Q: The target is a transglycosylase SLT domain-containing protein from Mycobacteriaceae: MAAIRKALDIKGIHDPAARARWERGMDLVARRESNYNANAINNWDSNAARGTPSKGAFQFIAPTFAAYHQPGTSRDIHNLVAQACAFINYAMGRYGVAVDASNLADRIQQADPRRSPKGY

The starting binder is an antibody Fv, numbered sequentially along each chain: VH: EVQLLESGGGLVQPGGSLRLSCAASGFTFSDYLMSWVRQAPGKGLEWVSSINLVGNLSYYADSVKGRFTISRDNSKNTLYLQMNSLRAEDTAVYYCARDSKWSIKKVTGEPVWGQGTTVTVSS VL: QAVLTQPASLSASPGASASLTCTLRSGLSVGDYYIYWYQQKPGSPPQYLLRYLSDSDKQQGSGVPSRFSGSKDASANAGILLISGLQSEDEADYYCMIVQSNRWVFGGGTKLTVL

Where do they meet?

A: At target helices bearing Pro63, Ala67 and Arg94, and loops bearing Phe60 and Arg75. All structures and outcomes here are computed, not measured. Residues without a heavy-chain or light-chain label are the target's.

Q: The first variant combines heavy-chain L53I and I104M with light-chain Q100D. The old residues touch Arg94, an aromatic cluster around Phe60, and Arg75, respectively. Is it going to bind worse?

A: No, better, by prediction, and it becomes the running best. The isoleucine shifts to Tyr95 and Gly96, the methionine trades Phe87 for Phe58, and the aspartate forms a salt bridge with Arg75. Charge pairing plausibly helps, though no change is isolated.

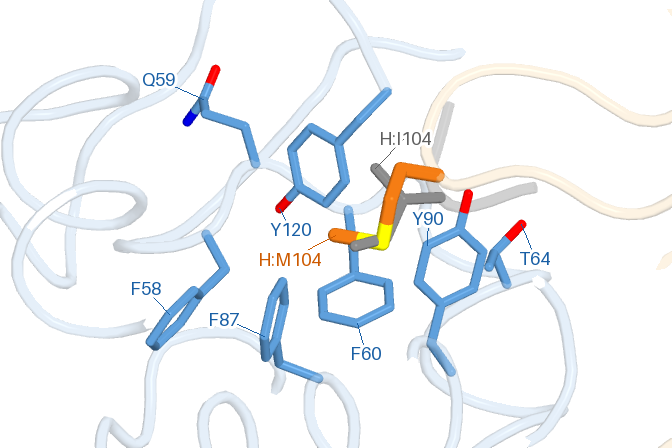
Heavy-chain I104M among Phe58, Phe60, Phe87 and Tyr90, with the old side chain gray, the new orange and target residues blue. Here and below, any dashes link polar atoms that lie close in one sampled model; a bond that most other predictions lack is treated as absent in the text.

Q: What's the verdict on heavy-chain I53L, L57E and S103R, where the current residues contact Tyr95 and Gly96, Met92, and Thr64?

A: Unfavourable, with weaker predicted binding. The leucine returns to Arg94 and the glutamate keeps Met92. The new arginine sits near Arg94, which may repel it.

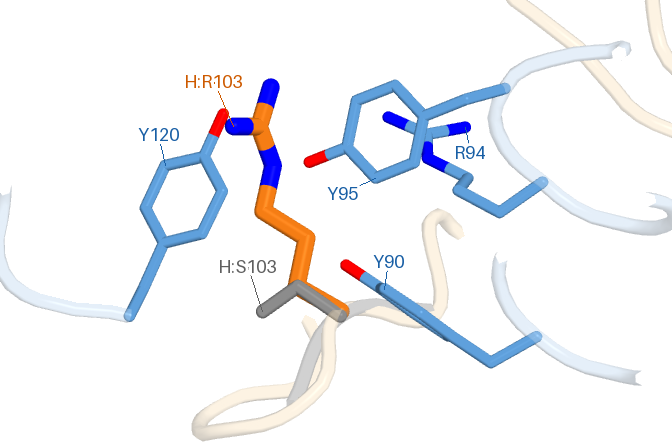
Heavy-chain S103R with Tyr90, Arg94 and Tyr95.

Q: Heavy-chain Lys101 lies against Arg94, light-chain Tyr33 contacts Ala66 and Arg75, and light-chain Leu53 touches Thr52 and Pro63. Do K101E, Y33R and L53V make the binder less effective?

A: Yes, less effective in the model. The glutamate hardly reaches Arg94, the valine loses Pro63, and the arginine replaces a hydrogen bond to Arg75 with probable repulsion.

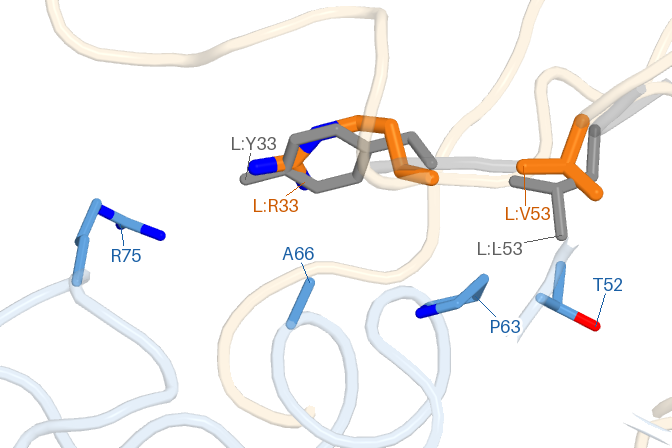
Light-chain Y33R and L53V with Thr52, Pro63, Ala66 and Arg75.

Q: Heavy-chain K101Q and W102F replace that same lysine and a tryptophan resting on Pro63, Thr64 and Ala67. Will this variant bind worse?

A: No, it is predicted to bind better and becomes the running best. Phenylalanine keeps those contacts, while glutamine only grazes Arg94. Relief of charge repulsion may contribute, as may the smaller ring's fit.

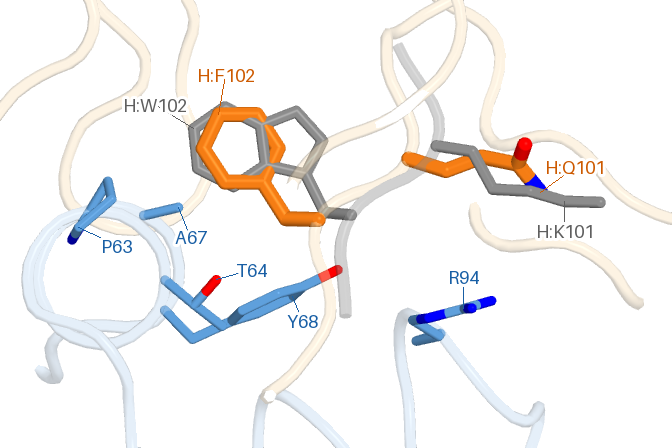
Heavy-chain W102F and K101Q with Pro63, Thr64, Ala67 and Arg94.

Q: What about heavy-chain I53L with light-chain D100L and S101Q? The isoleucine touches Tyr95 and Gly96, the aspartate pairs with Arg75, and the serine hydrogen-bonds to Ala66, Ala67 and His69.

A: Very unfavourable, with far weaker predicted binding. The glutamine keeps the Ala66 and His69 bonds, but Arg75 loses both its salt bridge and its bond to light-chain Tyr33, probably the larger cost.

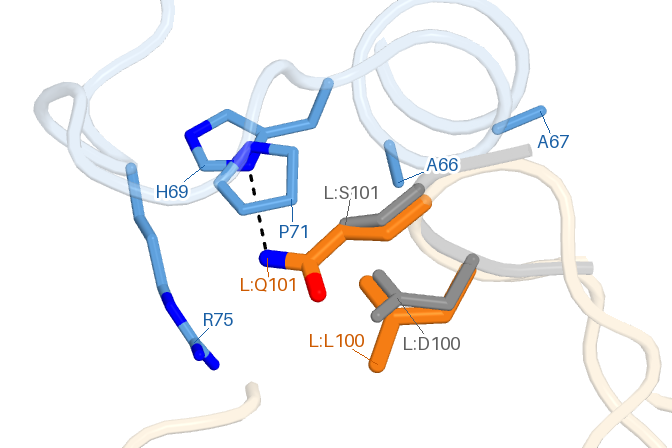
Light-chain S101Q and D100L with Ala66, His69 and Arg75.

Q: Heavy-chain K106S replaces a lysine skimming Asn47, Arg50 and Ile61, and light-chain D100K reverses the charge facing Arg75. Is the binder less effective?

A: Yes, far less, as modelled. Neither new residue makes much contact, and the same two links to Arg75 vanish. Lysine presumably makes a poor partner for a positive residue.

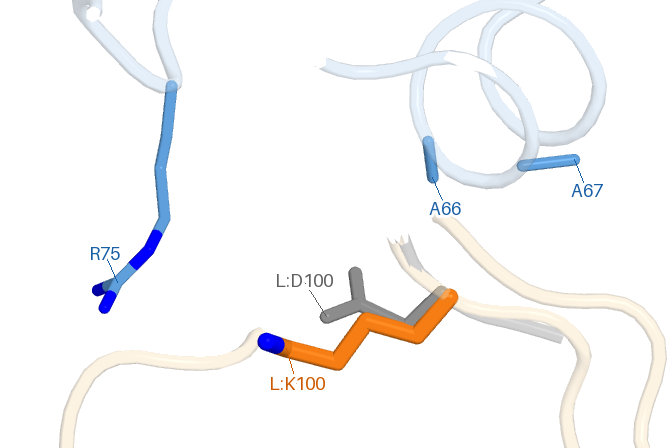
Light-chain D100K with Ala66, Ala67 and Arg75.

Q: With just heavy-chain I53L and light-chain D100L, replacing the partners of Tyr95 and Arg75, will binding be worse?

A: Yes, far worse by prediction. Both leucines make only glancing contact, and Arg75 again loses both links. So a large drop doesn't require light-chain S101Q.

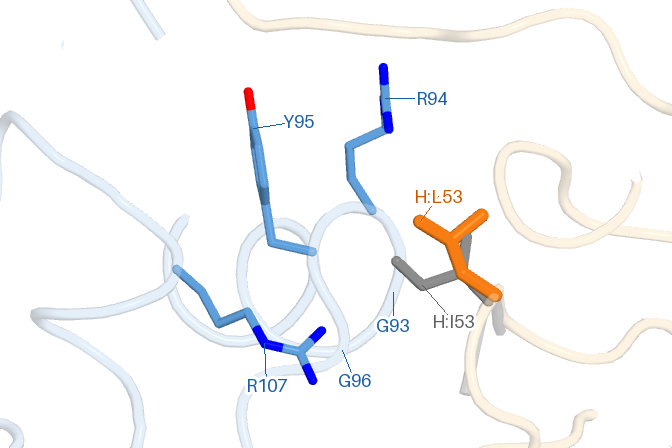
Heavy-chain I53L with Gly93, Arg94, Tyr95 and Gly96.

Q: What's the verdict on heavy-chain S103R and light-chain S101N? The first serine bonds to Thr64, the second to Ala66, Ala67 and His69.

A: Unfavourable: computed binding weakens. The asparagine gains a bond to Arg75 but loses Ala67. The arginine again approaches Arg94, suggesting repulsion.

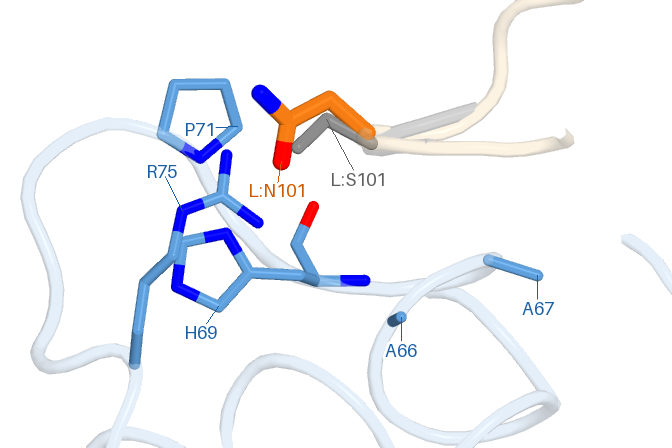
Light-chain S101N with Ala67, His69 and Arg75.

Q: Light-chain Asp32 touches Ala62, and light-chain Tyr33 spans Ala66 and Arg75. Do D32M and Y33A render the binder less effective?

A: Yes, the prediction is weaker binding. Methionine keeps Ala62, but alanine makes no lasting contact, so losing the tyrosine's ring and hydroxyl is the likelier cause.

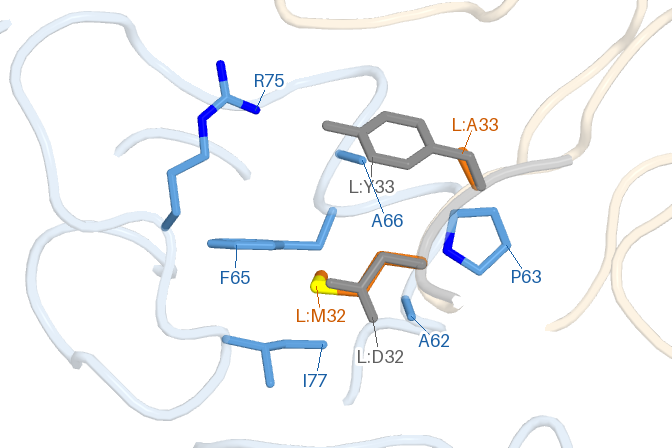
Light-chain D32M and Y33A with Ala62, Ala66 and Arg75.

Q: Heavy-chain N56F replaces an asparagine brushing Met92 and Gly96 through Ala98, while light-chain D100L replaces Arg75's partner. Is this variant going to bind worse?

A: Yes, much worse in the model. Phenylalanine settles against that largely nonpolar patch, but apparently cannot make up for the lost salt bridge.

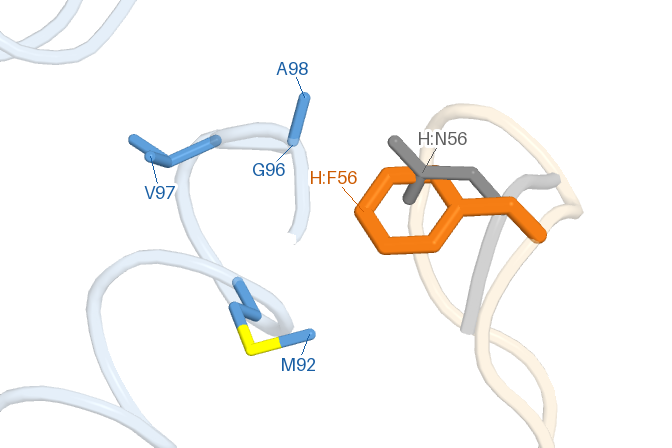
Heavy-chain N56F with Met92, Gly96, Val97 and Ala98.

Q: How do heavy-chain K105N and light-chain L53I fare? The lysine's backbone bonds to Asn47, and the leucine touches Thr52 and Pro63.

A: Neutral. Predicted binding is about unchanged, and the running best stays. The backbone bond moves to Arg50 and isoleucine keeps both contacts, seemingly an even exchange.

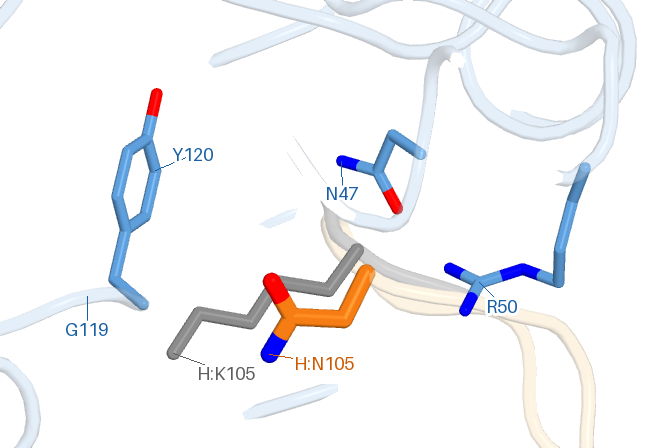
Heavy-chain K105N with Asn47 and Arg50.

Q: Heavy-chain Val54 touches Gly96, and heavy-chain Phe102 covers Pro63, Thr64 and Ala67. Do V54K and F102L make the binder less effective?

A: Yes, less effective by prediction. Leucine retains only Thr64, and lysine brings positive charge near Arg107. Lost packing and repulsion could both matter.

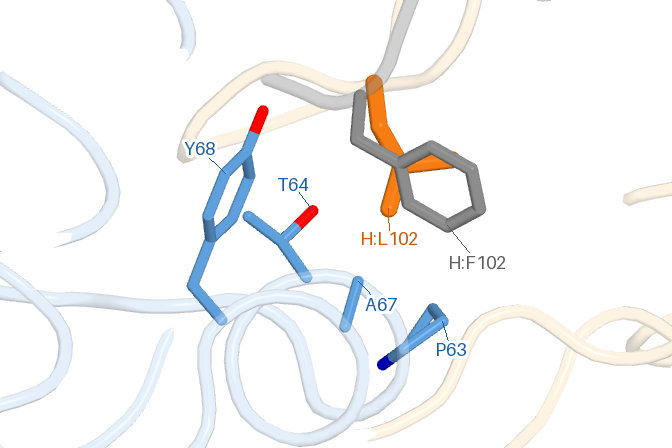
Heavy-chain F102L with Pro63, Thr64 and Ala67.

Q: Heavy-chain S103N and light-chain S101Q replace the serines bonded to Thr64 and His69. Will that bind worse?

A: No, about equally in the model, so neither is kept. Both bonds persist, and the asparagine bonds to Arg94 while heavy-chain Phe102's backbone lets go of it, perhaps cancelling the gain.

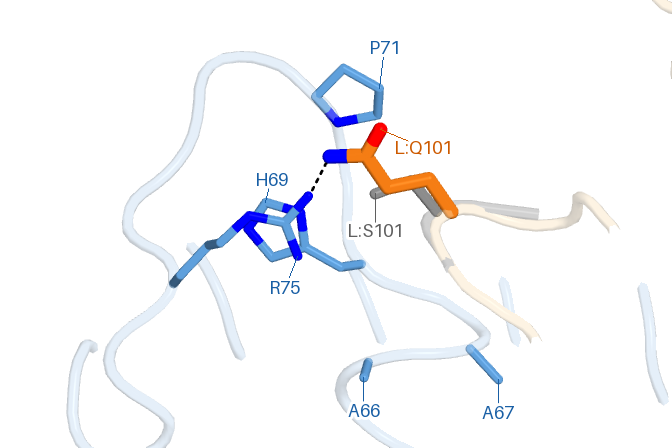
Light-chain S101Q with Ala66, Ala67, His69 and Pro71.

Q: What's the verdict on heavy-chain I53L, F102W and S103H, at positions contacting Tyr95 and Gly96, the Pro63 helix, and Thr64?

A: Unfavourable, with weaker binding expected. Tryptophan adds Tyr68, histidine keeps the backbone bond to Thr64, and leucine shifts to Arg94. These contacts don't clearly explain the loss.

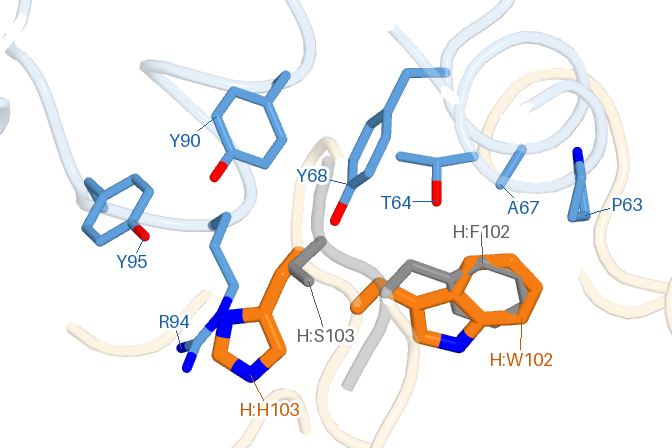
Heavy-chain F102W and S103H with Pro63, Thr64, Tyr68 and Arg94.

Q: Which design is best overall?

A: The one with heavy-chain L53I, K101Q, W102F and I104M plus light-chain Q100D: VH: EVQLLESGGGLVQPGGSLRLSCAASGFTFSDYLMSWVRQAPGKGLEWVSSINIVGNLSYYADSVKGRFTISRDNSKNTLYLQMNSLRAEDTAVYYCARDSQFSMKKVTGEPVWGQGTTVTVSS VL: QAVLTQPASLSASPGASASLTCTLRSGLSVGDYYIYWYQQKPGSPPQYLLRYLSDSDKQQGSGVPSRFSGSKDASANAGILLISGLQSEDEADYYCMIVDSNRWVFGGGTKLTVL

It is predicted to bind far better than the start, with a confidently modelled interface.

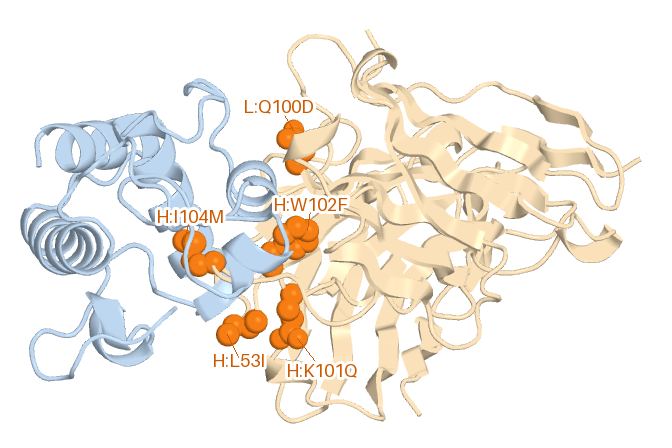
The final complex, with the target pale blue, the binder pale orange and the changed side chains as orange spheres.

Q: What does this target want from a binder?

A: The predictions most clearly favour an acidic partner for Arg75, light-chain Asp100, supported by a hydrogen bond from light-chain Tyr33. Every variant that gives up this aspartate fares far worse, though always alongside other changes.

On the heavy chain, they favour an aromatic ring at 102 against the Pro63 helix, a hydrophobic side chain at 104 among Phe60, Tyr90 and Tyr120, isoleucine at 53, and neutral polar residues at 101 and 103. They argue against shrinking the contacting aromatics to leucine or alanine, and against adding positive charge near Arg75, Arg94 or Arg107.